The target was a DUF4176 domain-containing protein from an unclassified Sarcina.

Target sequence: MGNRMRFHGLLPIGSVVRIGDVKKRLLIIGRVQRKAGEEDLHDYCSVPFPEGYLDGDHLIFHDHSDITYICRVGYINDAEMDLQRRLEAFLQEKKG

Starting nanobody, numbered sequentially along the chain: QVQLVESGGGLVQAGGSLRLSCAASGFTFKGNGMRWYRQAPGKEREWVAAISSVGGETYYADSVKGRFTISRDNAKNTVYLQMNSLKPEDTAVYYCNVRVLSESLIMTSYWGQGTQVTVSA

Structure prediction before any mutation:
Amino acid sequence: MGNRMRFHGLLPIGSVVRIGDVKKRLLIIGRVQRKAGEEDLHDYCSVPFPEGYLDGDHLIFHDHSDITYICRVGYINDAEMDLQRRLEAFLQEKKG
Amino acid sequence: QVQLVESGGGLVQAGGSLRLSCAASGFTFKGNGMRWYRQAPGKEREWVAAISSVGGETYYADSVKGRFTISRDNAKNTVYLQMNSLKPEDTAVYYCNVRVLSESLIMTSYWGQGTQVTVSA
């Protein structure tokens, strides 16, 4: 993603969010993901909450700009902060 | 149904400015993030800018940072791209994009028809 100064990294896995005007909650299970058969990278891959992973047809690929509500931020420690830096570096390299 | 209609493209000399507009309908505009992409001849479509649904946070590709500004007017259901200090490499068809999650949890991507921007040396 381009300008990330207001957004200090991606939400950690385990975060629960809503996107758009849909009330169903989603659980973030991955960051910086590409849907099979597509070229675009997305900030997040999520599954329905509380159901969790059901199968590949229920994966929802979305970006931080799609999030309308953060129900819960997932677990954050030094390992997560290190991964966020690596993911941000990767995104800058891929976007040029 | 979802419609996105871009306008404001044209021919401009390097160093000039253009403002693109995208009029949106058929979905809850305020609840959705909006994006601009562009596609130059012979190249793959690339992301340019995004603006969030909540808070109005803006994001830019490195190639346009400091030159382009995305904004939105929720009362008019319109997203804008102000393009300043244009360069010949900005020549492309510019597309407005929204991704909408349905109540059945199907994410669908919608695109406008595009508007041509040509920057002459």

The structures and binding effects described here, however plausible, were computed rather than measured.

The first mutant carried G31A in the binder's CDR1, where the glycine only grazed the target's G20, D21 and T68. Predicted affinity rose, and this mutant replaced the starting design as the reference. The alanine rested against G20 and D21, although binder S53 lost a hydrogen bond to the backbone of target I67. The added methyl group probably filled a small gap.

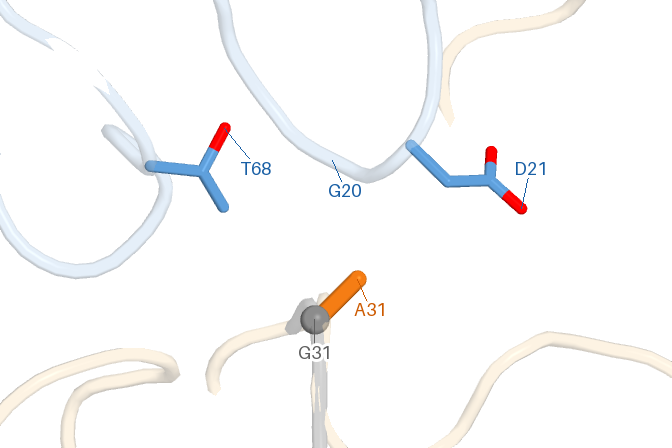
G31A beside target G20, D21 and T68, with the old side chain in gray, the new one in orange and target residues in blue. In every panel, a dashed line is a polar contact in that particular model; the text counts only contacts that most of the models share.

S52K+L105K put lysines in two loops. In CDR2, S52 had sat against target S65, and in CDR3, L105 had leaned on target K24 and P48. The pair was predicted to bind far more weakly than the reference, and no reliable bound arrangement emerged. Crowding at 52 or charge repulsion near K24 could have been responsible, but the edits were not separated.

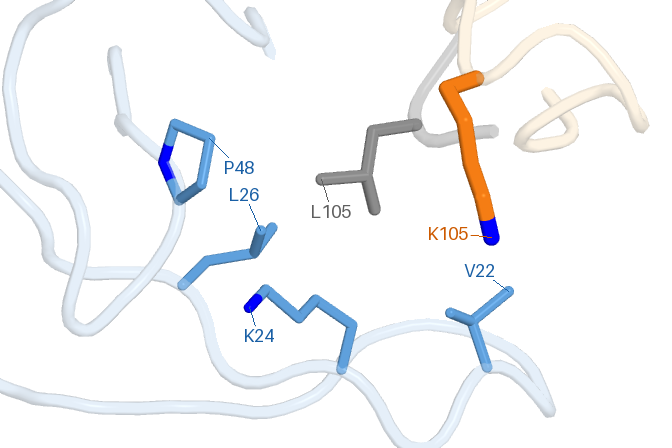
L105K, overlaid on the earlier design's pose, with target V22, K24, L26 and P48.

R99G+L101F changed two CDR3 residues. R99 had lain against target H42 and hydrogen-bonded to the backbone of F61, while L101 had nestled among target I19, V22 and I60. This mutant underperformed badly in silico and could not be placed on the target with confidence. Either the missing arginine or the bulkier ring might have caused that.

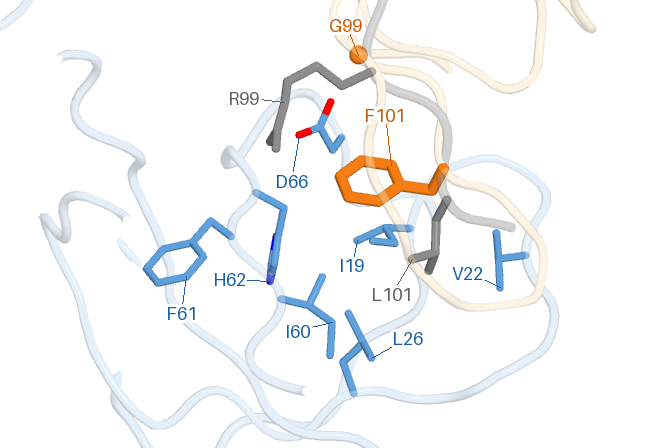
R99G+L101F with target I19, V22, L26, I60, F61, H62 and D66.

L105F swapped the leucine touching target K24 and P48 for an aromatic residue. Predicted affinity fell sharply, leaving no trustworthy model of the complex. Phenylalanine is also hydrophobic, so the site seemed to depend on leucine's size and branched shape.

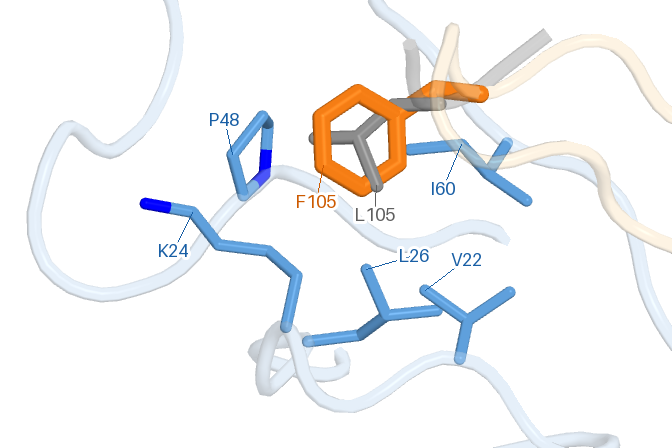
L105F with target V22, K24, L26, P48 and I60.

S104D introduced a negative charge at a CDR3 position with no lasting target contact. The edit was predicted to be harmless but no help, and the reference stayed. The aspartate found no steady partner either, which probably explained the indifference.

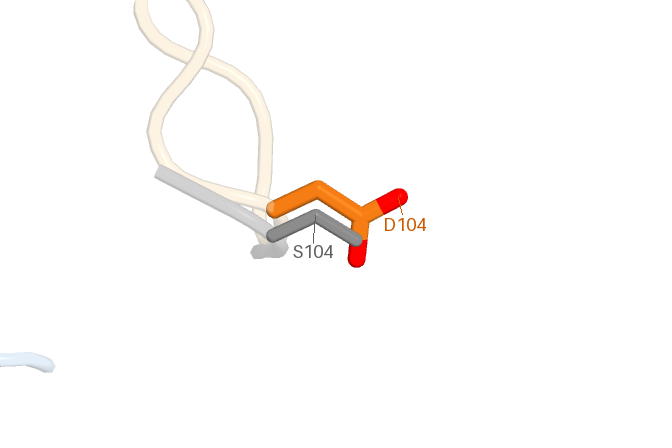
S104D, with no target residue near enough to draw.

S53A removed a hydroxyl from CDR2, where the serine shared a backbone-to-backbone hydrogen bond with target S65. The mutant was predicted to bind more tightly, and S53A joined G31A in the reference. The backbone bond, which needs no particular side chain, persisted. The contacts did not explain the gain.

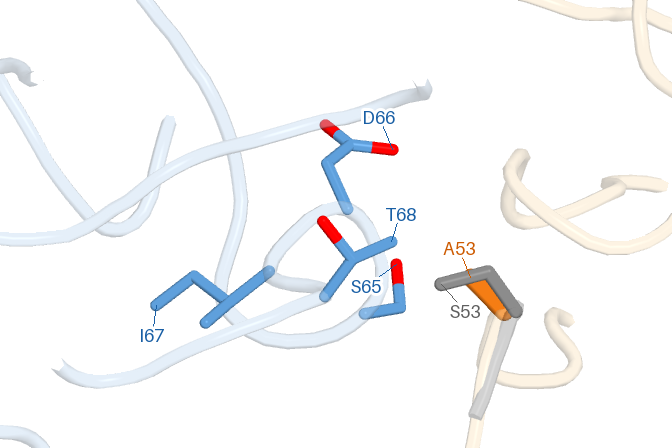
S53A with target S65, D66, I67 and T68.

G33L placed a large side chain in CDR1, where glycine had only brushed target S65 and D66. Predicted affinity dropped steeply. The leucine pressed on S65 and binder R99 gained a salt bridge to D66, but binder S52 lost its contact with S65, and framework Y37 lost a hydrogen bond to target D40. Leucine was probably too large to fit beside this target helix without displacing its neighbors.

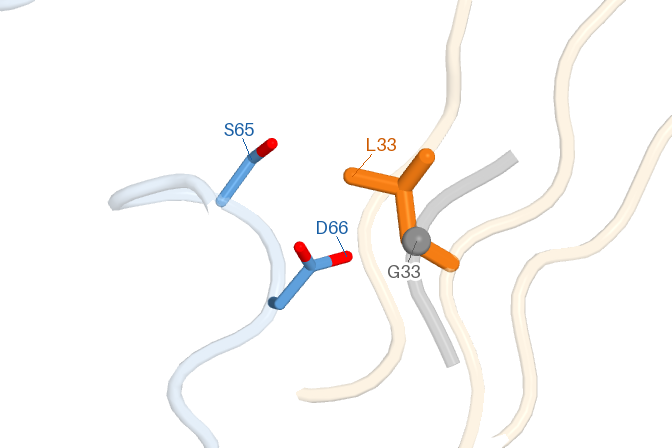
G33L with target S65 and D66.

S104D was then made in the reference containing S53A, where S104 still had no stable contact with the target. Predicted affinity was again essentially unchanged, and the edit was set aside. As before, the aspartate engaged nothing consistently.

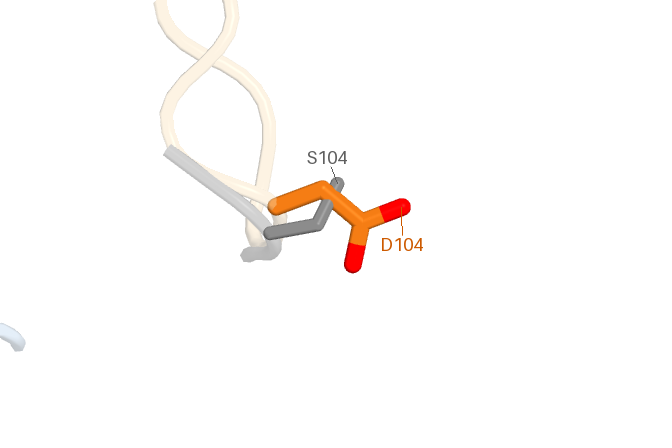
S104D in the updated reference, with no target residue within drawing range.

T28N altered a CDR1 threonine that touched target D21 and hydrogen-bonded to it. The mutant matched the reference in silico and was not kept. Asparagine preserved both interactions, suggesting that either small polar residue could do the job. Elsewhere, binder V54 reached target M5, and binder E44 no longer sat near the like-charged target E39, with no net benefit.

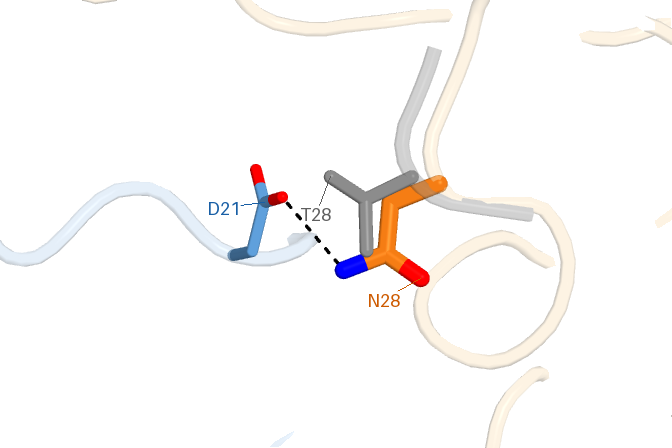
T28N with target D21.

A31K lengthened the side chain resting on target G20 and D21. Predicted affinity held roughly level, so alanine stayed. The lysine kept those contacts, reached target T68 and formed a salt bridge with D21, while binder Y37 lost its bond to target D40. That loss, or the cost of immobilizing a flexible lysine, may have canceled the gains.

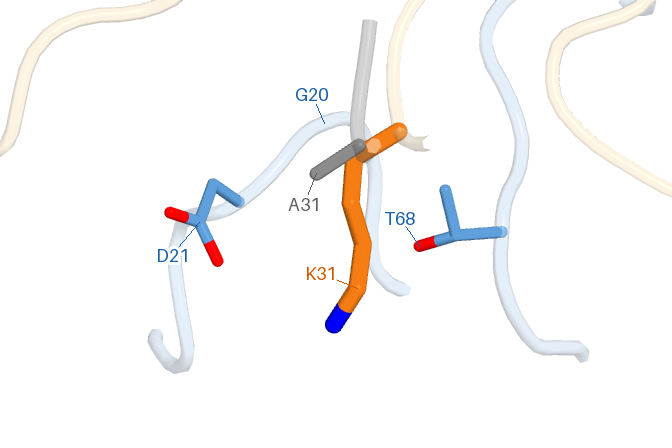
A31K with target G20, D21 and T68.

S52Q enlarged the CDR2 serine that sat against target S65. This edit was predicted to be harmful. The glutamine still touched S65 and added hydrogen bonds to target R4 and the I67 backbone. Binder M107 also met target I19, but the bond from binder Y37 to target D40 disappeared. New hydrogen bonds must repay the cost of shedding water, and these perhaps did not make up for fitting a longer side chain.

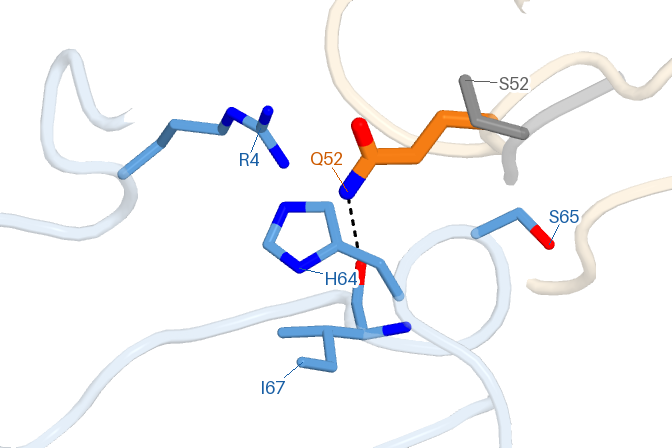
S52Q with target R4, H64, S65 and I67.

L101F, now on its own, replaced the leucine lying among target I19, V22 and I60. The mutant was predicted to bind far more weakly, with no dependable binding geometry. This edit was therefore damaging even with R99 intact, probably because a rigid ring fitted the hydrophobic patch poorly.

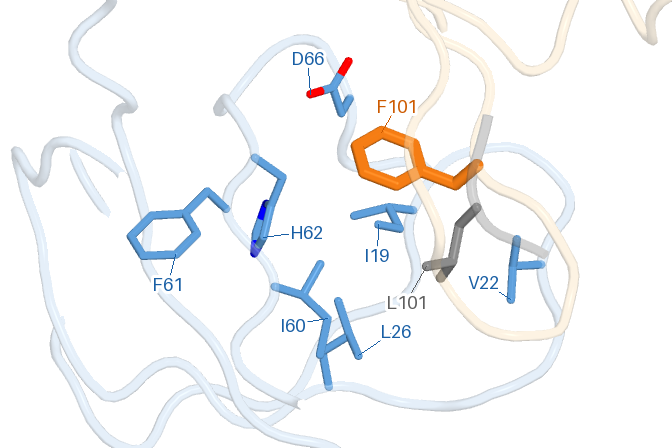
L101F with target I19, V22, L26, I60, F61, H62 and D66.

L101Y+S102H changed the same leucine along with its CDR3 neighbor, which had only skimmed target V22. It underperformed by a wide margin in silico. The tyrosine touched target I19, I60, H62 and D66 and hydrogen-bonded to D66 and the F61 backbone, but gave up V22, which the histidine hardly reached. Binder R99 left target H42 and F61 for salt bridges with D40 and D63. The ring seemed to have forced a rearrangement, though S102H may have shared the blame.

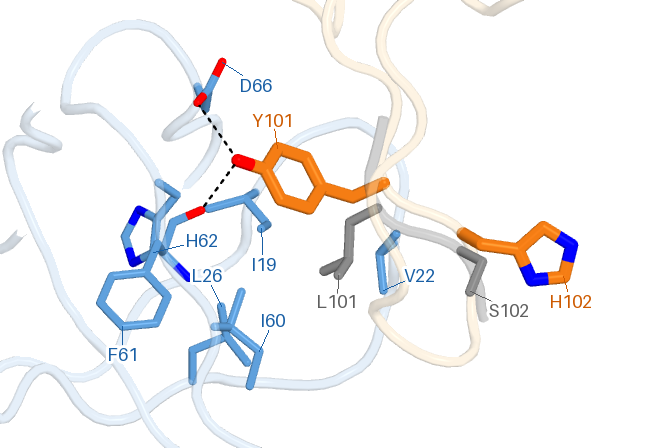
L101Y+S102H with target I19, V22, L26, I60, F61, H62 and D66.

R99G, by itself, removed the arginine that contacted target H42 and the F61 backbone. It was predicted to be about neutral and was not adopted. The glycine made only glancing contact with target D66, and binder Y37 lost its bond to D40. However, binder R45 and E57 formed salt bridges with target D40 and R4, respectively, and binder W47 met target R6, which may have compensated. This pointed to L101F as the main problem in R99G+L101F.

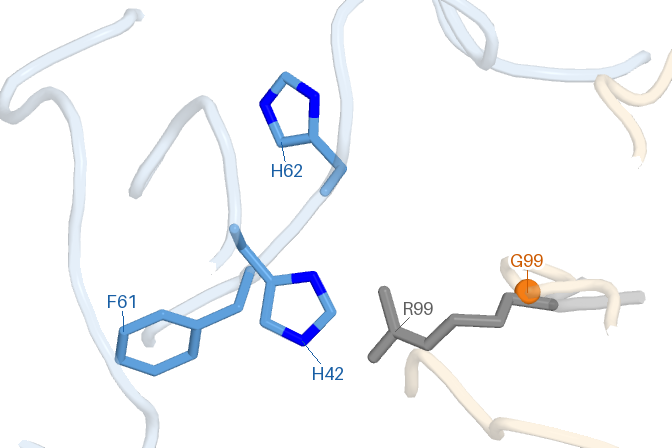
R99G with target H42, F61 and H62.

G33A+T108S paired an edit at the CDR1 glycine near target S65 and D66 with one at a CDR3 threonine lacking any steady target contact. The mutant outperformed the reference in silico and took its place. A33 settled against S65 without dislodging binder S52, and S108 remained unengaged. Binder M107 gained contact with target I19, and binder E44 was no longer close to target E39. A methyl group plausibly fitted where leucine had been too large, but neither edit was tested alone.

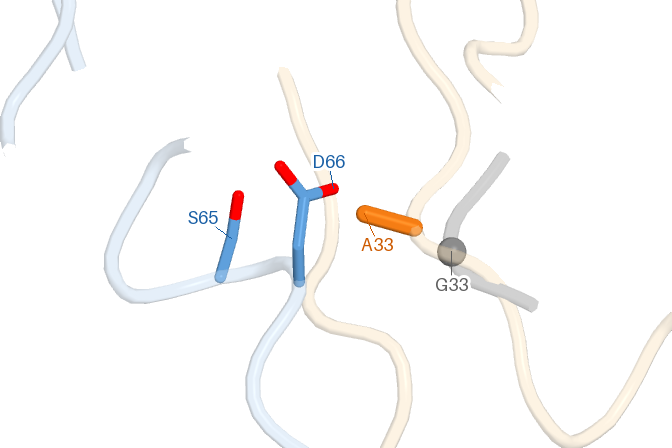
G33A with target S65 and D66.

L101E put an acidic side chain in place of the leucine, which in this reference touched target I19 and V22. Predicted affinity plunged, and no convincing complex was obtained. Burying a charge against hydrophobic residues was probably too costly.

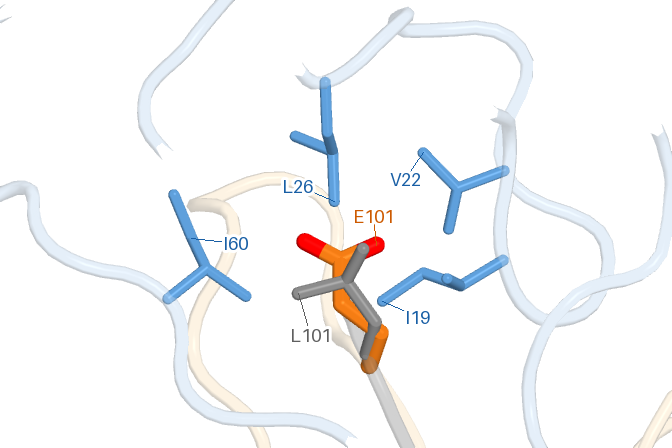
L101E with target I19, V22, L26 and I60.

The best design overall was G31A+G33A+S53A+T108S. It had a confidently modeled interface and was predicted to bind far more tightly than the starting nanobody.

Final sequence: QVQLVESGGGLVQAGGSLRLSCAASGFTFKANAMRWYRQAPGKEREWVAAISAVGGETYYADSVKGRFTISRDNAKNTVYLQMNSLKPEDTAVYYCNVRVLSESLIMSSYWGQGTQVTVSA

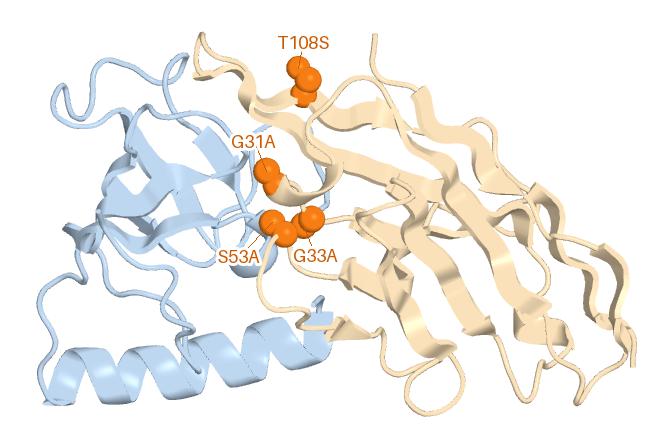
The final complex, with the target in pale blue, the binder in pale orange and side chains that differ from the start as orange spheres.

For this target, the predictions favored keeping two CDR3 leucines: L101 against target I19 and V22, and L105 against target K24 and P48. Every mutant with an aromatic or charged residue at either position fared far worse. Around them, binder M107 touched target I19 and H62, V54 touched target T68, and R35 paired with the acidic target D63 and D66, although none of these was edited. Binder position 28 accepted threonine or asparagine as a partner for target D21, position 104 tolerated aspartate, and R99 was dispensable despite its contacts.

In CDR1 and CDR2, the predictions favored small side chains: alanine at 31 against target G20 and D21, and serine at 52 and alanine at 53 beside target S65. Alanine at 33 was also favored, at least together with T108S. They argued against bulk at 33 and 52, and against judging an edit by the bonds it added, since extra hydrogen bonds and salt bridges repeatedly came without any rise in predicted affinity.